# Mutating a minibinder against a JAB domain

The surface covered by this binder lay on a JAB domain-containing protein from Hyphomicrobiales. It took in one face of a helix, parts of several strands and the neighbouring loops, mixing aromatic and aliphatic side chains with polar groups.

Target sequence: MKILLPRSILAQWTDELRRAGRREIGGVLMGEAVARDTFRVAEASVQRGGGTATSFVRDPEHHGAVIRAFFLKTGGDYTRFNYLGEWHSHPSFPTRPSGDDLAAMHELLAEGRIGATFACLLIVRLRLFRRLDVGAYVFTPNGEMGPVTIVPER

Starting sequence of the 69-residue minibinder: MRTIRVWVSALPGAKIPEGETETPRGRLKITRRGDRYLIEADLYTDDDEDEELLRQNIENFAFNVALLQ

The two are predicted to dock like this:
Amino acid sequence: MKILLPRSILAQWTDELRRAGRREIGGVLMGEAVARDTFRVAEASVQRGGGTATSFVRDPEHHGAVIRAFFLKTGGDYTRFNYLGEWHSHPSFPTRPSGDDLAAMHELLAEGRIGATFACLLIVRLRLFRRLDVGAYVFTPNGEMGPVTIVPER
Amino acid sequence: MRTIRVWVSALPGAKIPEGETETPRGRLKITRRGDRYLIEADLYTDDDEDEELLRQNIENFAFNVALLQ
């Protein structure tokens, strides 16, 4: 799987992570399917709360609102636009999932939770106030985690 | 024009809007059928690669990120 990160998304994350400092922030990723097994991040929301220095917790109301607004904005064009997953920052930690991050993604995809065939987790870290590191992972309902290649776009 | 049918999960608490939607690439009709949704799509293409891409996009779609209550 390949995920394209537009310059606007990278700029948005850099600005938001500078403001958040040591606090974890995150939100929803909405995607555009551009080729086989290749998705562009079309939107990355910023949840107003749920983050501490060491944790970030999904707010279901924020997630639902972002998804509904995106589907309205894209006219329900599921041939092209859809849910992609979640993101959050690790300001003081590597861009690898914690045990809690893994559990949250497995719970999200568990039977009876959502009907997704996959969901991505992007973990971001702003290094030295100027360099954005991104780790990306894809999860499936069967509990597998797979690699994702990140491609910055202009 | 290519017509396809795609089955996706309709889990408890899932809320995909049912009905018809016109898009630049096709016309979609979404109907709940028990524990699944049926997506019937008339795709505005005669190209096998385009049909395959559009089918993959619909199938890989995460439907109904339900609000967990």
């Amino acid at each position: 799987m390949k995920i394209l990160l537009p310059r606007s998304i990278l700029a948005q994350w850099t600005d938001e992570l500078r403001r958040a400092g040591r606090r974890e922030i995150g939100g929803v990723l909405m995607g555009e399917a551009v080729a086989r097994d290749t998705f562009r991040v079309a939107e990355a929301s910023v949840q107003r709360g749920g983050g501490t220095a060491t944790s970030f917790v999904r707010d279901p109301e924020h997630h639902g609102a972002v998804i509904r607004a995106f589907f309205l904005k894209t006219g329900g064009d599921y041939t092209r636009f859809n849910y992609l997953g979640e993101w959050h920052s690790h300001p003081s930690f590597p861009t690898r999932p914690s045990g809690d991050d893994l559990a949250a993604m497995h719970e999200l995809l568990a039977e009876g939770r959502i009907g997704a065939t996959f969901a991505c987790l992007l973990i971001v870290r702003l290094r030295l106030f100027r360099r954005l590191d991104v780790g990306a992972y894809v999860f499936t309902p069967n509990g597998e985690m797979g690699p994702v290649t990140i491609v910055p776009e202009r | 024009m290519r017509t396809i049918r795609v089955w996706v999960s309709a889990l408890p608490g899932a809320k995909i809007p049912e009905g018809e939607t016109e898009t630049p690439r096709g016309r979609l009709k979404i109907t709940r059928r028990g524990d699944r949704y049926l997506i019937e799509a008339d795709l505005y293409t005669d190209d096998d690669e385009d049909e395959e891409l559009l089918r993959q996009n619909i199938e890989n779609f995460a439907f109904n990120v339900a609000l967990l209550q």

All structures and binding outcomes here were predicted by a model, not measured. Each candidate added mutations to the running best, which at first was the starting design, a binder the model could not place with confidence.

## T23S/I58M/F61S

T23S/I58M/F61S left computed binding about where it was. On the binder's second strand, S23 hydrogen-bonded to target D77 and T79. In its helix, M58 lay against target Y78 and T79, while S61 grazed target Y78 and N82. These contacts brought no clear advantage, so the starting design stayed.

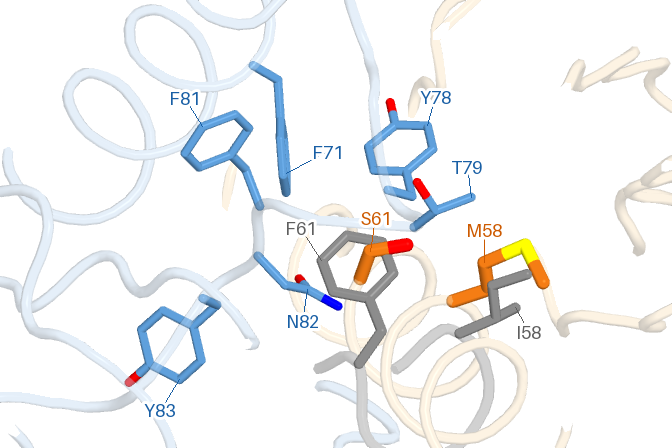
F61S and I58M near target Y78, T79 and N82, with old side chains gray, new ones orange and target residues blue. Here and below, any dashes link polar atoms that lie close in one sampled model; some don't hold up in repeat predictions, and the text doesn't count them.

## Q56F/N60Q

Q56F/N60Q was predicted to be neutral. From the helix, F56 met target F39 and F118, and Q60 met target N82 and F118. The aromatic pairing looked reasonable, but neither mutation was kept.

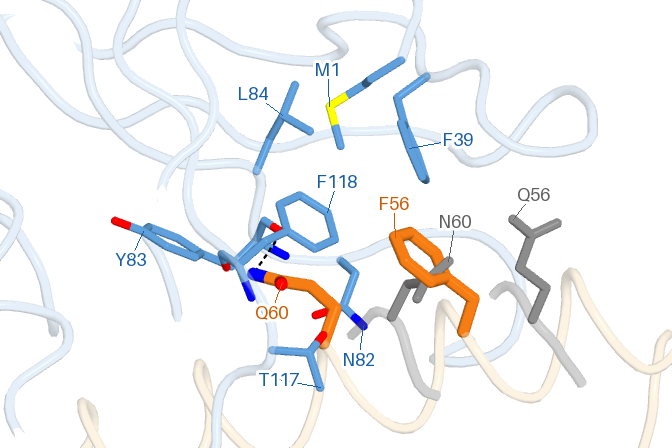
Q56F and N60Q with target F39, N82 and F118.

## F63S

F63S made the design more likely to bind, by the model, and gave a new running best. The binder now had a defined pose, although S63, in its helix, made no consistent target contact. The benefit presumably came from removing an obstructive ring.

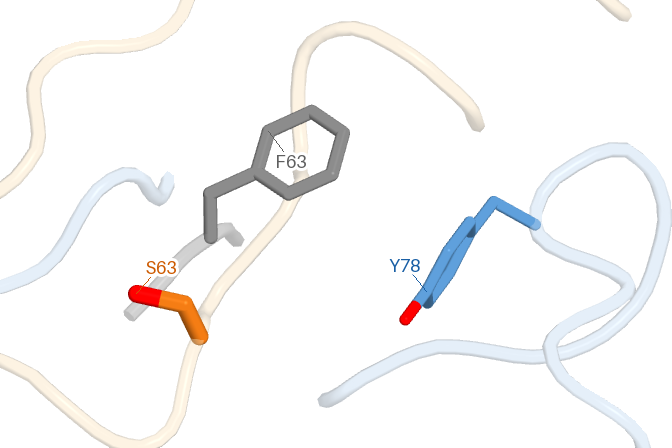
F63S shown with target Y78.

## L28W/N57D

Computed binding fell sharply with L28W/N57D, which was discarded. L28, on the binder's third strand, had rested on target Y78 and T79. Helix residue N57 had touched target A33 and T79 and made a backbone hydrogen bond with target N82. No reliable pose survived, and either the indole's bulk or the new charge could have been responsible.

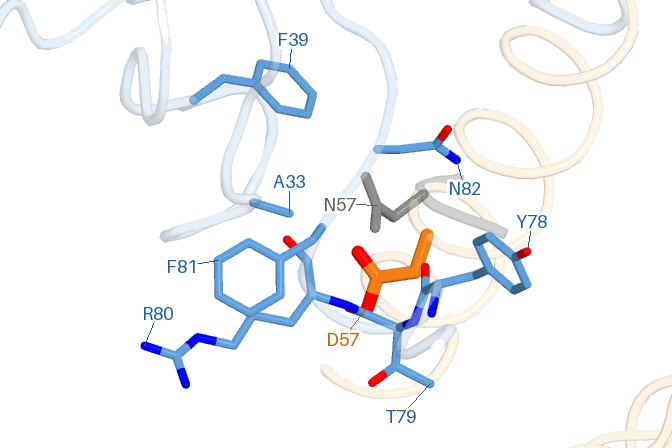
N57D overlaid on the earlier pose, near target A33, T79 and N82.

## L28F/N64F

L28F/N64F was predicted to weaken binding greatly and was dropped. It replaced the same leucine along with N64, a helix residue that had only brushed target R68, and the pose again became uncertain. Both candidates with an aromatic residue at binder position 28 had fared badly, suggesting limited room, though neither isolated that mutation.

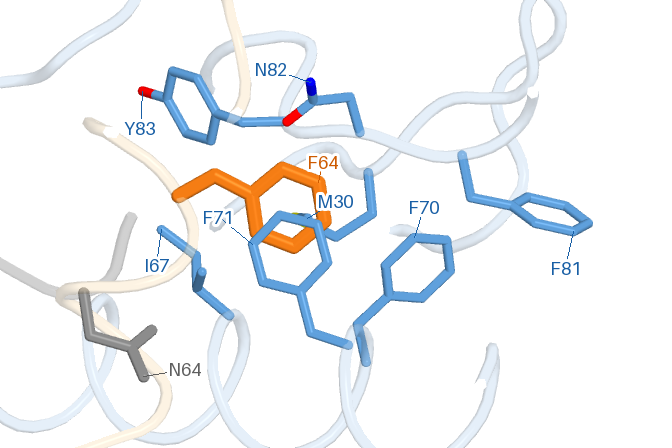
N64F overlaid on the earlier pose, with target I67, F71 and Y83.

## Q69L

Q69L was predicted to be harmless but no help, and the running best stood. The binder's terminal glutamine had skimmed target P60 and R113, whereas leucine found no lasting partner. Elsewhere, binder E49 gained a salt bridge to target R36, while packing against target A33 and A35 was lost.

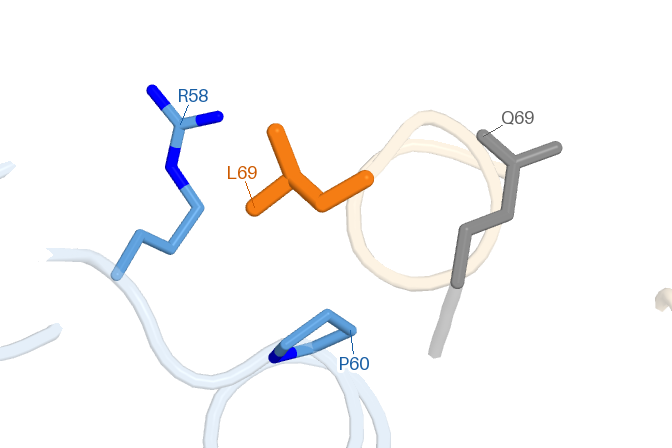
Q69L near target R58 and P60, with the old binder superposed on the new pose.

## T23Y/N64H

T23Y/N64H was expected to enhance affinity and was carried forward. Binder T23 had simply touched target D77, but the longer tyrosine also reached target G75 and G76, hydrogen-bonding to their backbone. H64 traded a faint contact with target R68 for one with I114, and the binder gained packing on target A33, R36 and I114. The credit could not be divided between the mutations.

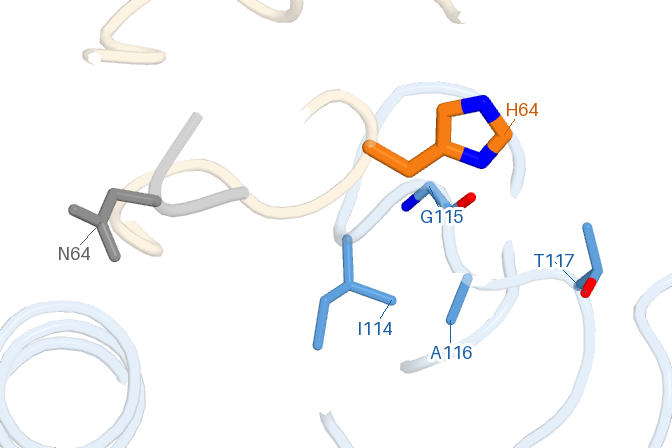
N64H beside target I114 to T117, with the old binder superposed on the new pose.

## I58E/L67F

By the model, I58E/L67F was far less likely to bind, and it was rejected. Binder I58 had covered target Y78 and T79, while L67 had no regular partner. The candidate could not be placed reliably, plausibly because burying a carboxylate against the tyrosine was costly, although the new phenylalanine may have contributed.

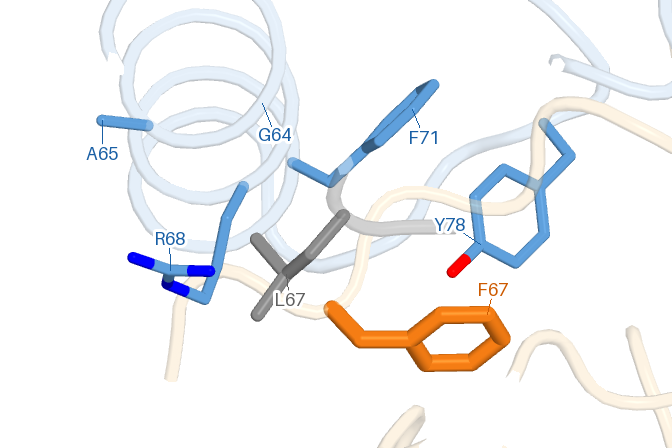
L67F overlaid on the earlier pose, near target G64, R68 and F71.

## L54Y/Q69I

With L54Y/Q69I, computed binding rose greatly, and this candidate became the running best. Local contacts hardly explained it. Binder L54 had packed against target T79, yet Y54 only grazed Y78 and T79, and I69 made glancing contact with target P60 and R113. New hydrogen bonds from binder N57 and I58 to the backbone of target F81 and Y78, respectively, suggested a better-seated helix, despite some losses at binder E49 and N60.

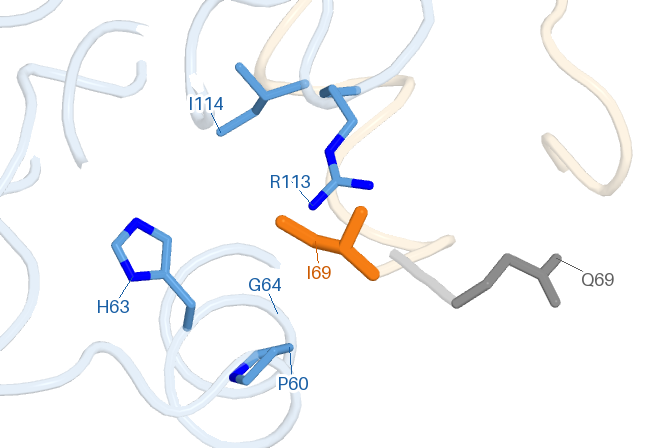
Q69I near target P60 and R113, with the old binder superposed on the new pose.

## Y23T/F61A/A62I

Y23T/F61A/A62I was predicted to strengthen binding, and all three mutations were kept. Restoring binder T23 gave up the hydrogen bonds to the target's glycines, and the pose shifted. Where binder F61 had brushed target I114 and G115, A61 sat against Y78 and N82. Binder position 62 moved from target Y83 and A116 onto Y78, and H64 gained hydrogen bonds to target N82 and Y83. Redistributing bulk along the helix may have let it settle around the target's Y78 ring.

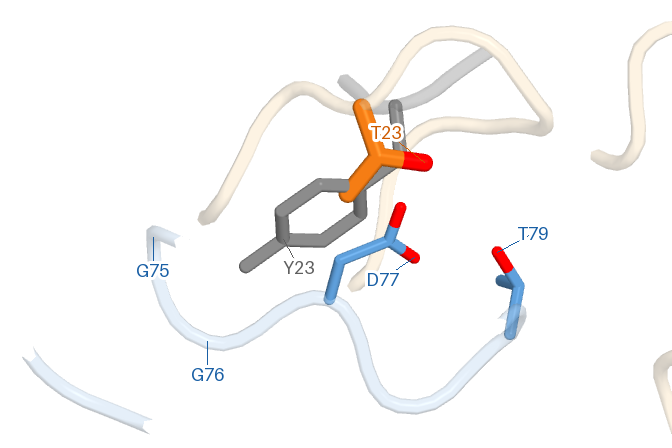
Y23T beside target G75, G76, D77 and T79.

## S63F

The reversion S63F was predicted to be very harmful, so serine stayed. It had lightly touched target A116 and T117, whereas phenylalanine pressed on I114 and G115. The pose shifted, separating binder A61 from target N82 and costing H64 its hydrogen bond to target Y83 and its packing on T117. The ring seemed to lever the helix out of place.

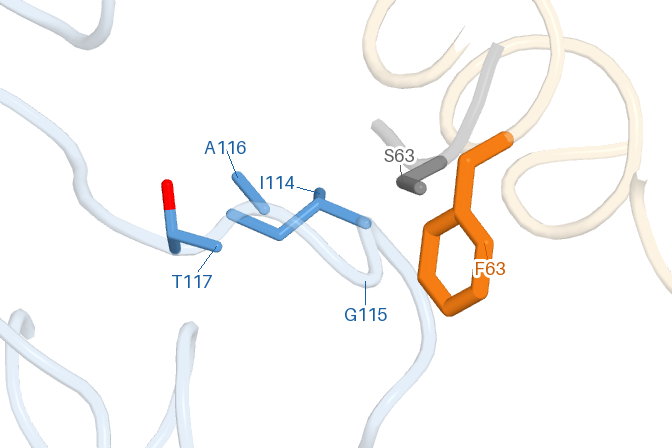
S63F beside target I114, G115, A116 and T117.

## T21L/E59L/L68W

T21L/E59L/L68W was expected to reduce affinity and was set aside. Binder L21 and L59 packed against target G76 and T117, respectively, where their predecessors had made only faint contacts. Binder L68 had lain on target I67 and Y83, while W68 spread over R58, P60, H63, G64, I67 and L108. Binder H64 lost its hydrogen bonds as N57 and N60 gained others, so no single cause stood out.

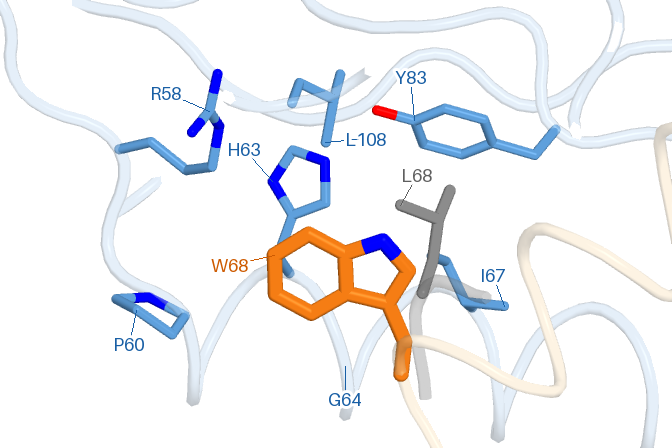
L68W among target R58, P60, H63, I67 and L108.

## R25Y

R25Y alone sent computed binding steeply down and was not retained. From a binder loop, the arginine had hydrogen-bonded to the backbone of target A33 and T79 and lain along T79 and R80. With tyrosine, the model found no dependable pose, probably because a rigid phenol could not replace a flexible side chain with several hydrogen-bond donors.

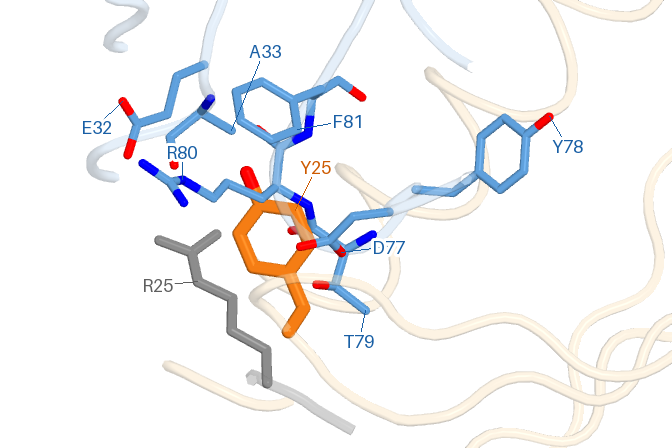
R25Y overlaid on the earlier pose, near target A33, T79 and R80.

## E59D

E59D made no appreciable difference to predicted binding, leaving the running best unchanged. The binder's glutamate had only just reached target A116, and the shorter aspartate held no contact, so little seemed to depend on it.

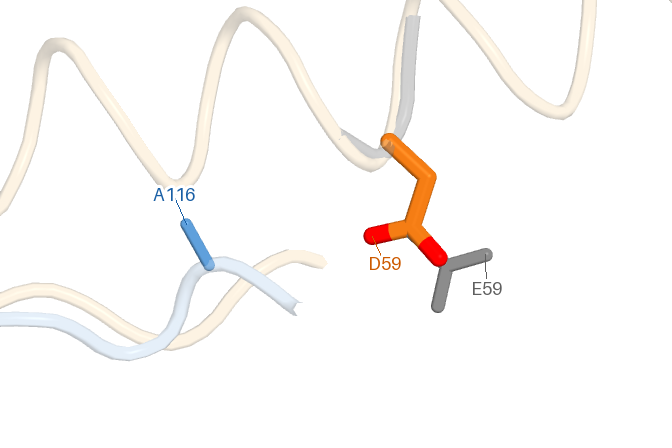
E59D shown with target A116.

## V65L

V65L was predicted to be helpful and was adopted. Binder V65 had contacted only target F71, but leucine reached I67, R68, F71 and Y78, apparently filling a largely hydrophobic space between the target's helix and loop. Binder N57 and N60 gained hydrogen bonds to target N82, while H64 lost its bonds to target N82 and Y83.

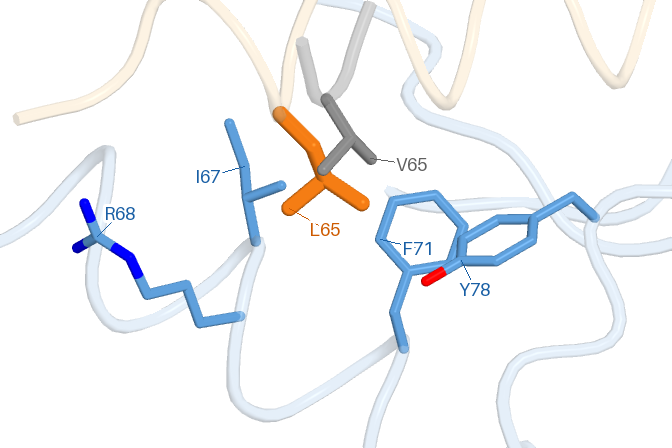
V65L among target I67, R68, F71 and Y78.

## S63Q

S63Q lowered computed binding and was not kept. Binder S63 had by now formed a backbone hydrogen bond with target R113. Glutamine leaned on target G115 instead, and binder N60 exchanged its bond to target N82 for one to T117. Like phenylalanine, this polar residue was larger than serine, which pointed to size as the problem.

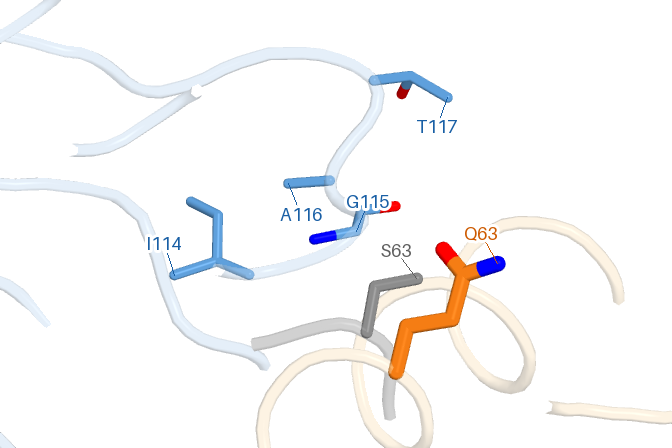
S63Q beside target I114 to T117.

## What this target wants from a binder

The overall best design carried L54Y/F61A/A62I/F63S/N64H/V65L/Q69I. It had a confidently modelled interface and was predicted to be far more likely to bind than the start.

Final sequence: MRTIRVWVSALPGAKIPEGETETPRGRLKITRRGDRYLIEADLYTDDDEDEELYRQNIENAISHLALLI

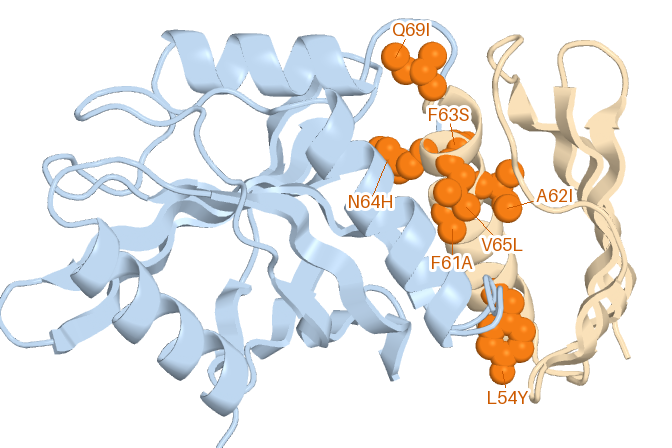
The final complex, with the target pale blue, the binder pale orange and side chains that differ from the start as orange spheres.

The predictions favored aliphatic packing around target Y78 and T79, supplied by binder L28, I30, I58 and I62, with a small A61 alongside. Leucine was preferred to valine at binder position 65, where it joined L68 against the target's helix. Polar side chains held the adjoining surface: binder R25 bonded to the target backbone, N57 and N60 to both target N82 and nearby backbone, and H64 to the backbone of target F118. Binder Y54 and I69 were favored as a pair, for unclear reasons.

The predictions argued most directly against enlarging binder S63 or exchanging R25 for tyrosine. Aromatics at binder position 28 and acids at 57 or 58 also looked unfavorable, though each was tried only alongside another mutation.